We started from a nanobody that sat against a largely helical face of its target, the catalytic domain of a dual specificity phosphatase from Acidobacteriaceae. The structures here were computed, and every effect on binding is a model's presumably sensible guess rather than a measurement.

The target sequence: MIQVYPNLFVGSQDDYEMGRNEFGSWLVIQACKEPYHRQALGYTGRAVSKDHPEYLIAKRDNRLILNLVDAADPAYIPDEIMDTAISEIHAALARGQQVFVHCNQGHSRSPAIAMLYMGTHTDVLPLSFEDARVTFSGIYPPFAPAGGTSGFLRRRWLLLR

The starting nanobody: QVQLVESGGGLVRPGGSLRLSCAASGSIFSSAHNGWYRQAPGKQRELVARILTGGNTRYADSVKGRFTISRDNAKNAVYLQMNSLKPEDTAVYYCNAMDPFAPLSHYWGQGTQVTVSS

The two are predicted to dock like this:
Amino acid sequence: MIQVYPNLFVGSQDDYEMGRNEFGSWLVIQACKEPYHRQALGYTGRAVSKDHPEYLIAKRDNRLILNLVDAADPAYIPDEIMDTAISEIHAALARGQQVFVHCNQGHSRSPAIAMLYMGTHTDVLPLSFEDARVTFSGIYPPFAPAGGTSGFLRRRWLLLR
Amino acid sequence: QVQLVESGGGLVRPGGSLRLSCAASGSIFSSAHNGWYRQAPGKQRELVARILTGGNTRYADSVKGRFTISRDNAKNAVYLQMNSLKPEDTAVYYCNAMDPFAPLSHYWGQGTQVTVSS
Repeated sequence: MIQVYPNLFVGSQDDYEMGRNEFGSWLVIQACKEPYHRQALGYTGRAVSKDHPEYLIAKRDNRLILNLVDAADPAYIPDEIMDTAISEIHAALARGQQVFVHCNQGHSRSPAIAMLYMGTHTDVLPLSFEDARVTFSGIYPPFAPAGGTSGFLRRRWLLLR
Repeated sequence: QVQLVESGGGLVRPGGSLRLSCAASGSIFSSAHNGWYRQAPGKQRELVARILTGGNTRYADSVKGRFTISRDNAKNAVYLQMNSLKPEDTAVYYCNAMDPFAPLSHYWGQGTQVTVSS
């Protein structure tokens, strides 16, 4: 896992599972429908009902668990998921808590959440999306966003400028 | 419900100064990120200056060194000091507040006109 901002770390499912016993005092954001959101709700089918109160987001102890897949189309990324994630990061960092954001491979969903946080709640990234993407890739070299996460970030950067 | 009211706009000659004020009502002011945006005729609205909850500031390149954003939490007010004004600074200036816990929830004032002309 890689530190991208003071007390903010990004990585993969493997990083989480290898360090699992050390995150007890951290906020852990799991940007993974599989396996973590499915396990939290306890369903075995392909999907849970959209009427389920935790359909988008589940909280378990120190984990914020997101129903997020690495979609090719930004239309499939709910603003509510991304905004809840970055607001929880903001609150956690304001109280001095360490935060770990991970997805399955650590290339798209989890770094996109961190980049969105840094653009929305800090001034460390450029106002141009293309410049911000380059700067963030220098901070987090594994960054390889899918079309959905890239398009979502581009749209959100337009709101910042 | 947050209300933002801008004041201090007007007509000024090139090289002059103006101070914009934004009075905020509502309980989220001290936890908000605040900003000043401007929109010139025929152009898209653009960020001029932003001040984060923690006090960090950011400026558009076109105004760096000439404009200063500040906040007074006791008065629920945000200010934009504009010095060395140029004709290209002519625009309607809007005060903005963003709730960090609802980042798509932006609150806007109605705007104040700034005109820089001989």

Numbering ran sequentially along each chain, with no antibody scheme. The nanobody's CDR3 lay along the target helix running through Asp79, Asp83, Ser87 and His90. Its CDR2 met the target loop around Asp123, and its His33, in CDR1, hydrogen-bonded to target His121. A script chose the substitutions, and each step was compared with the best design so far, the parent.

We began with tyrosine in place of Asn56, a CDR2 residue that only grazed target Asp123. Against the parent, the variant's predicted binding was judged far worse. No reliable pose emerged, and so faint a contact did little to explain why. The ring may have been too bulky there.

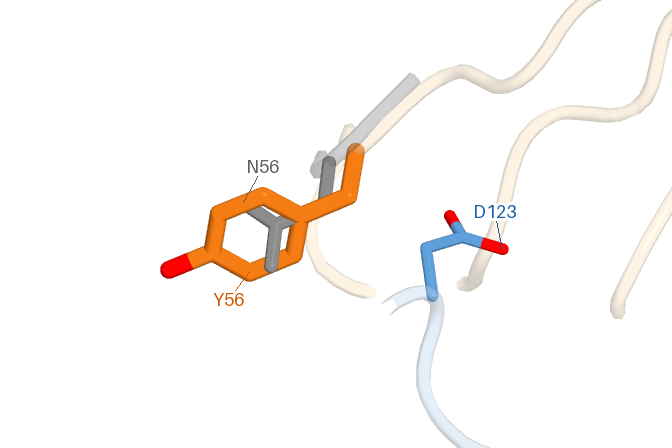
Tyrosine in place of Asn56 near target Asp123, with the old side chain gray, the new one orange and target residues blue. The close-ups each come from a single predicted structure, whose polar contacts are dashed; the description keeps to bonds found in a majority of the models.

Next came isoleucine in place of Leu104, which rested against target Asp79 and Arg156 from CDR3. With this substitution the complex was predicted to be tighter, and it became the parent. Ile104 kept those neighbors, reached target Asp83 and Leu159, and hydrogen-bonded to Asp83 through its backbone. The nanobody's framework Tyr37 also bonded to the backbone of target Leu159 and Leu160, although CDR3 lost some packing on target His90 and Ala91. Branching closer to the backbone probably fitted the space between the helices better.

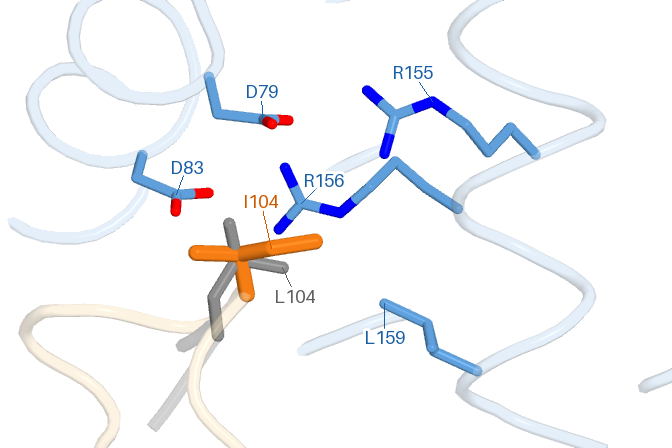
Isoleucine in place of Leu104, with target Asp79, Asp83, Arg155, Arg156 and Leu159.

Then we had tyrosine in place of Phe101, a CDR3 residue now just brushing target Ser87 and Ala91. Honestly, the prediction looked like a wash, and the parent stayed. The tyrosine leaned on target His90 while the nanobody's Ile104 lost its packing on target Asp83, perhaps an even trade.

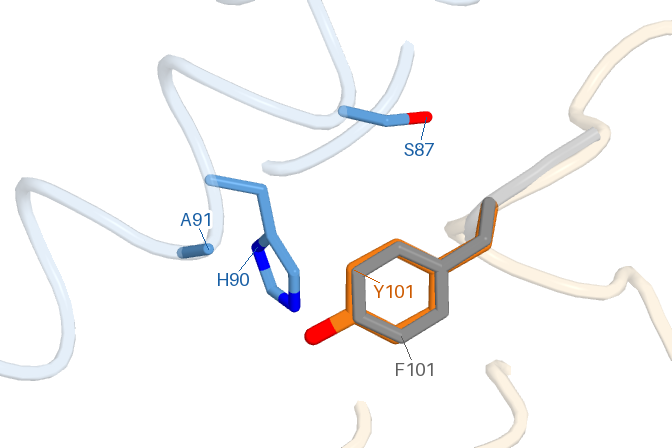
Tyrosine in place of Phe101, with target Ser87, His90 and Ala91.

The following step put tyrosine in place of Met98, isoleucine in place of Phe101 and glycine in place of Ala102, all in CDR3. The methionine had lain against target Thr120, while the other two skimmed the helix around target Ser87. Together these were expected to make the nanobody far less potent at binding. The model could not place it convincingly. Crowding at 98 or a looser loop was plausible, but no single substitution could be blamed.

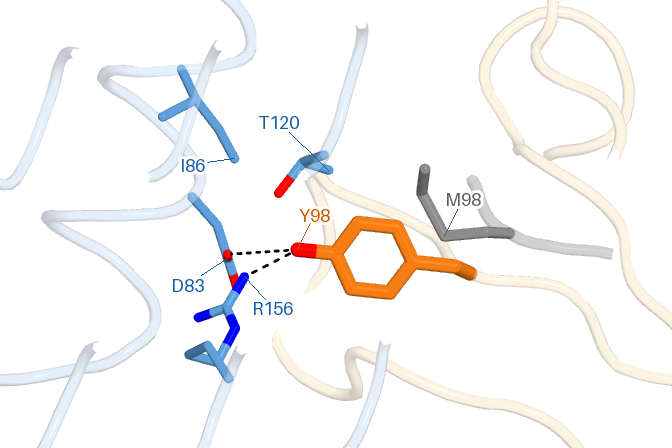
Tyrosine in place of Met98, with target Asp83, Ile86, Thr120 and Arg156.

Another step brought glutamine in place of Arg50, tyrosine in place of Arg58 and phenylalanine in place of Ile104. Both CDR2 arginines had formed salt bridges with target Asp123 and bonded to nearby target backbone, while the isoleucine sat between the helices. Predicted binding was greatly diminished, with no trustworthy pose. Lost positive charge or extra bulk at 104 might have been responsible.

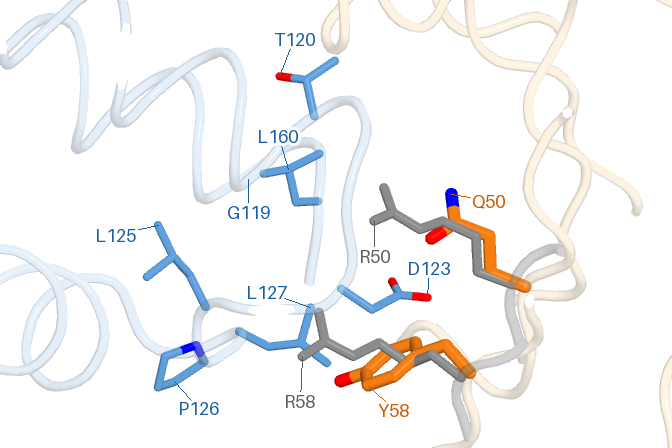
Tyrosine in place of Arg58 and glutamine in place of Arg50, overlaid on the parent's pose near target Thr120, Asp123, Leu125 and Leu127.

We then saw aspartate in place of Thr53, leucine in place of Arg58 and tyrosine in place of Phe101. The threonine, in CDR2, had no lasting contact, the arginine lay across target Asp123 and Leu127, and the phenylalanine was marginal. This variant's computed binding was judged better, and all three substitutions were carried forward.

Asp53 hydrogen-bonded to target His90, a natural partner for a carboxylate. Leu58 kept the packing on target Asp123 and Leu127 without the salt bridge, and Tyr101 remained marginal. The nanobody's Arg50 moved from the target backbone around Thr120 to that of Leu160. Since Tyr101 alone had been neutral, the CDR2 pair seemed the likelier source of the gain, though neither was isolated.

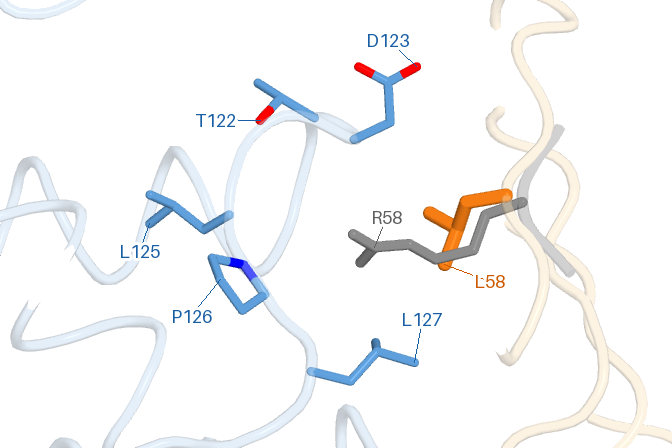
Leucine in place of Arg58, with target Thr122, Asp123, Leu125, Pro126 and Leu127.

From there came phenylalanine in place of Arg50, asparagine in place of Thr57 and histidine in place of Ile104. The arginine had bonded to target Leu160, the CDR2 threonine had grazed target Asp123, and the isoleucine had nestled against target Asp79, Asp83 and Arg156. With these introduced, the modelled complex was far weaker and had no dependable pose. Losing a hydrogen-bond donor at 50 or putting a polar ring at 104 could each have hurt.

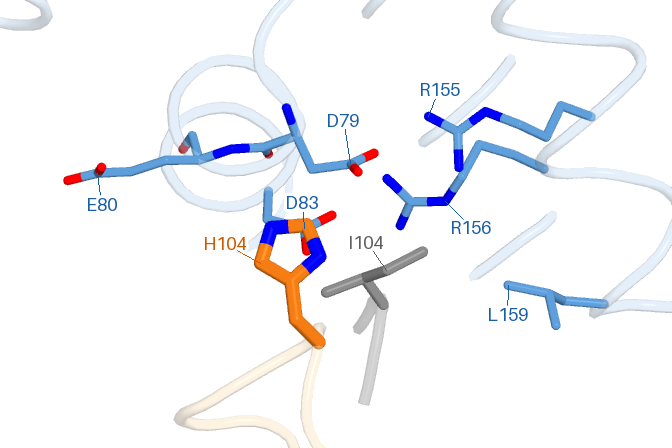
Histidine in place of Ile104, overlaid on the parent's pose near target Asp79, Asp83, Arg156 and Leu159.

Next we had lysine in place of Asp53, aspartate in place of Asn56 and valine in place of Ile104. These touched the bond to target His90, the slight contact with target Asp123 and the packing between the helices, respectively. Frankly, the prediction looked like a long way backward, and no pose was convincing. Reversed charge at 53, an acid facing an acid at 56 and an underfilled space at 104 were all possible causes.

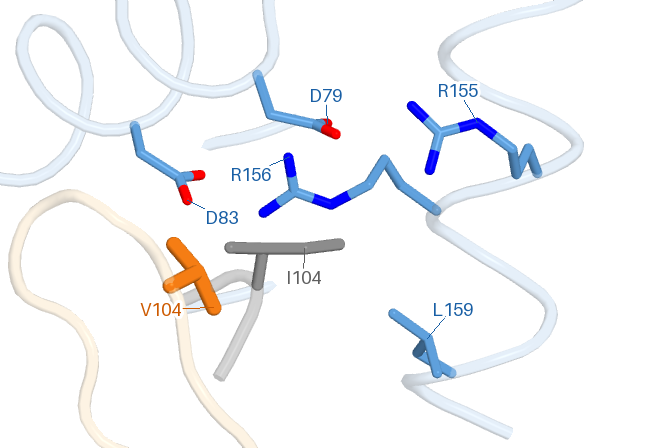
Valine in place of Ile104, overlaid on the parent's pose near target Asp79, Asp83, Arg156 and Leu159.

Glycine in place of Ala102 then appeared alone, where the alanine had lightly touched target Asp83 and Ser87. The model suggested this would render the nanobody less potent at binding, so the parent stayed. Glycine only brushed target Asp83 and Arg156. Amid other rearrangements, the nanobody's His33 traded its bond to target His121 for one to the Thr120 backbone, and its framework lost contacts with target Leu159 and Arg161. The alanine had probably helped hold the loop's shape.

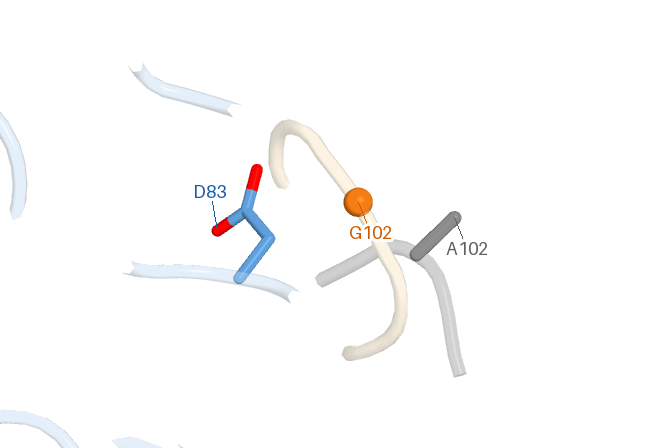
Glycine in place of Ala102, beside target Asp83.

The next step combined serine in place of Leu52, phenylalanine in place of Asn56 and arginine in place of Leu58. In CDR2, Leu52 had covered target His121 and Thr122, Asn56 had skimmed target Asp123, and Leu58 had rested on target Asp123 and Leu127. Expected binding was sharply diminished, and the pose was uncertain. Arginine had been tolerated at 58 before, so suspicion fell on lost packing at 52 or another ring at 56.

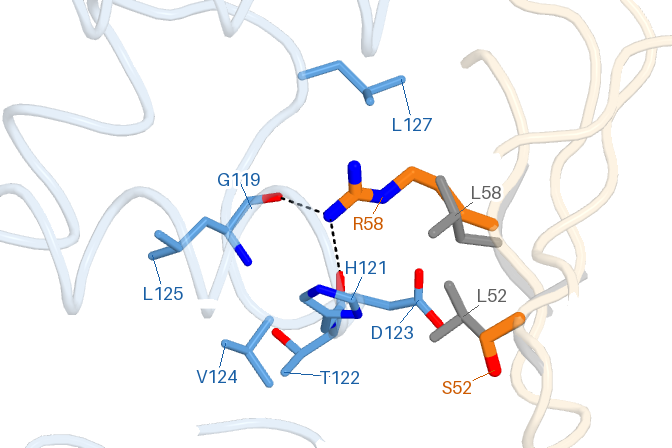
Arginine in place of Leu58 and serine in place of Leu52, with target His121, Thr122, Asp123 and Leu127.

Then came proline in place of Leu52, asparagine in place of Pro100 and methionine in place of Pro103. Besides the leucine's contact with target His121 and Thr122, this involved Pro100's backbone bond to target Ser87 and Pro103's seat against target Asp83, Ile86 and Thr120. The variant's predicted binding was judged far worse, with no credible pose. Moving prolines into and out of two loops may have reshaped both.

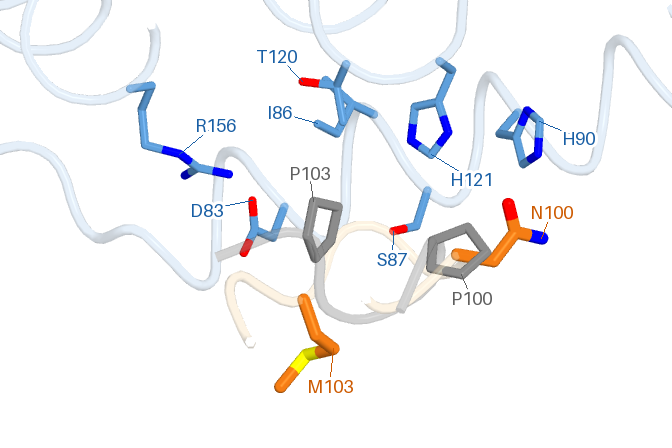
Methionine in place of Pro103 and asparagine in place of Pro100, overlaid on the parent's pose near target Asp83, Ile86, Ser87 and Thr120.

Phenylalanine in place of Arg50 returned on its own, removing the side chain that bonded to the backbone of target Leu160. When it was introduced, the computed complex was far weaker and could not be placed reliably. A phenyl ring cannot donate that hydrogen bond, and this substitution could by itself have accounted for the earlier setback that included it.

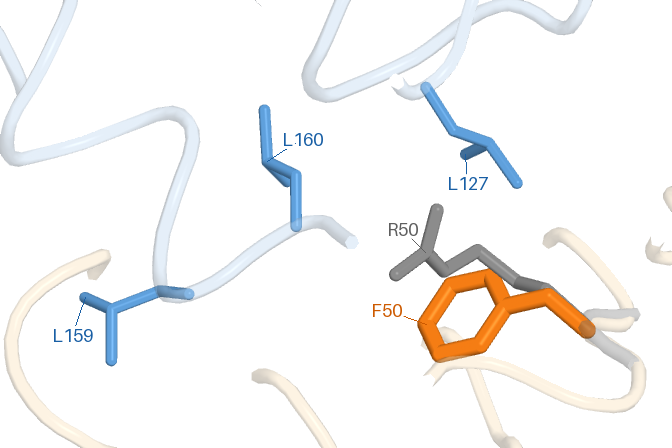
Phenylalanine in place of Arg50, overlaid on the parent's pose near target Leu127, Leu159 and Leu160.

We moved on to valine in place of Pro100, whose backbone had bonded to target Ser87. Honestly, this looked like a large improvement in the prediction, and it became the parent. Valine kept that bond and settled against target His121. Elsewhere in the nanobody, His33 added a bond to the target Thr120 backbone, Asp53 packed against target His90, and Met98 reached target Leu160. A small branched side chain, free of proline's ring, apparently let the whole interface seat more closely.

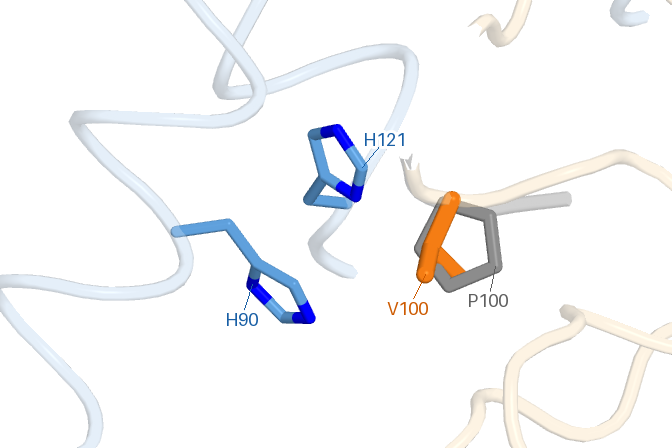
Valine in place of Pro100, with target His90 and His121.

Next was threonine in place of His33, which had lain against target His121 and bonded to both it and the Thr120 backbone. This was predicted to leave the nanobody far less potent at binding, and no firm pose was found. Threonine was probably too short to replace the ring's packing and hydrogen bonds.

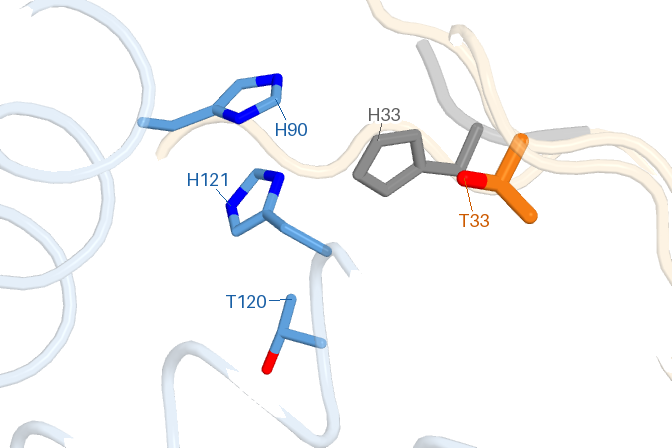
Threonine in place of His33, with target His90, Thr120 and His121.

Isoleucine in place of Asp53 followed, at the residue that bonded to and rested on target His90. Modelled binding was greatly diminished, without a dependable pose. A hydrocarbon side chain could not keep that bond. Since the earlier threonine had managed without it, greasy bulk may also have been unwelcome.

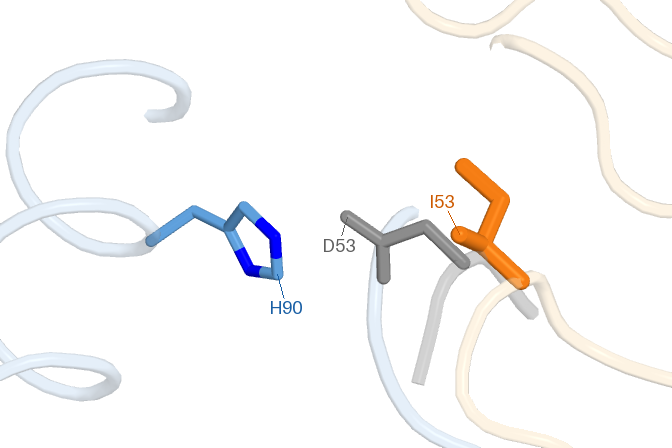
Isoleucine in place of Asp53, beside target His90.

We then had tryptophan in place of Ile104, still lodged against target Asp79, Asp83 and Arg156. Its predicted binding was judged far worse than the parent's. Tryptophan retained only the packing on target Asp83, and the nanobody's His106 lost touch with target Leu159. New contacts elsewhere did not compensate. The indole was probably too large for the space.

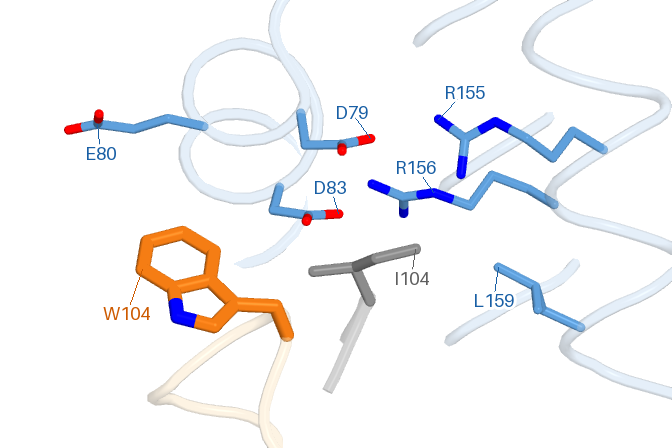
Tryptophan in place of Ile104, with target Asp79, Glu80, Asp83, Arg155, Arg156 and Leu159.

Leucine in place of Arg50 again altered the partner of the target Leu160 backbone. With it, the complex was expected to be far weaker, and its pose was unresolved. Like phenylalanine, leucine offered no donor, which suggested that nonpolar packing could not stand in for arginine's reach and charge.

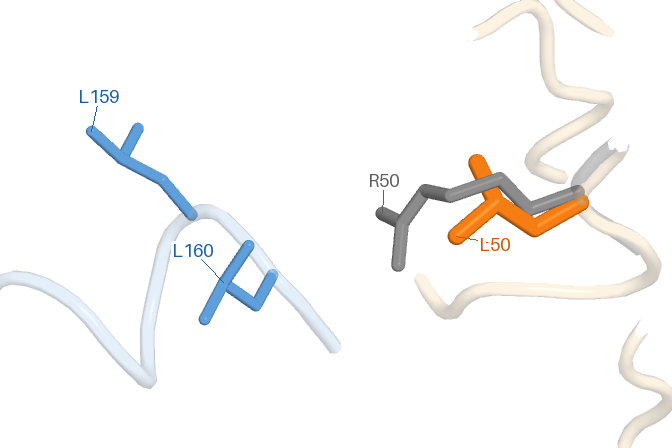
Leucine in place of Arg50, overlaid on the parent's pose near target Leu159 and Leu160.

Then came threonine in place of Pro103, which sat against target Asp83, Ile86 and Thr120. In truth, the prediction looked like a major setback. Threonine hydrogen-bonded to target Asp83, but the pose shifted, and the nanobody's His33 let go of target His121 while its Tyr37 lost the bond to target Leu159. Proline's rigid, nonpolar ring had presumably kept the loop in register.

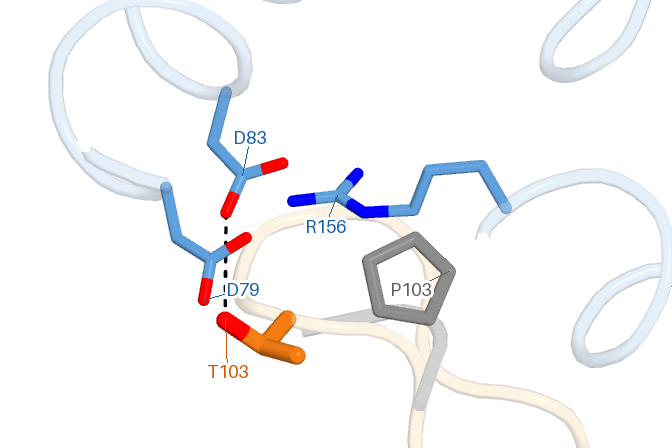
Threonine in place of Pro103, with the parent overlaid on the new pose near target Asp79, Asp83 and Arg156.

The best design was therefore the one that gained Val100, carrying also Asp53, Leu58, Tyr101 and Ile104. Its interface was modelled with confidence, and it was predicted to bind far better than the start.

Its sequence: QVQLVESGGGLVRPGGSLRLSCAASGSIFSSAHNGWYRQAPGKQRELVARILDGGNTLYADSVKGRFTISRDNAKNAVYLQMNSLKPEDTAVYYCNAMDVYAPISHYWGQGTQVTVSS

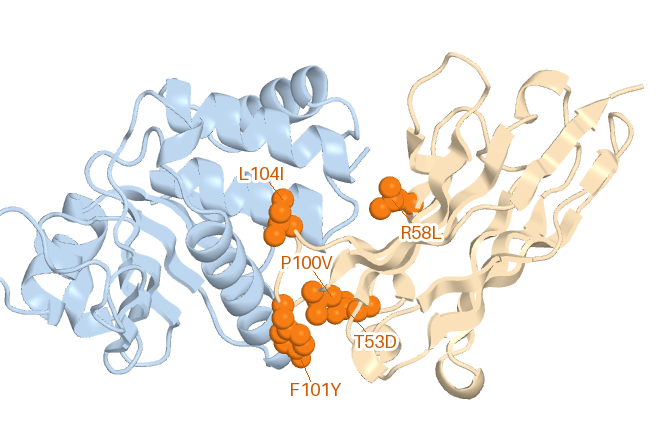
The final complex, with the target pale blue, the nanobody pale orange and the side chains that differ from the start as orange spheres.

So what did this target want? The predictions favored a compact, mostly nonpolar CDR3 against its helices: valine at 100 beside target His121, alanine at 102, proline at 103 over target Ile86, and isoleucine at 104 among target Asp79, Asp83 and Arg156. Around these they favored well-placed polar partners, namely the nanobody's His33 for target Thr120 and His121, Arg50 and Tyr37 for the target backbone at Leu160 and Leu159, and probably Asp53 for target His90. Leucines at 52 and 58 covered the target loop, and position 101 accepted phenylalanine or tyrosine.

The predictions argued against nonpolar residues at 50 or 53, threonine at 33 or 103, glycine at 102, and large rings at 56 or 104. A new hydrogen bond was of little use when it came with a shift that broke the contacts already there.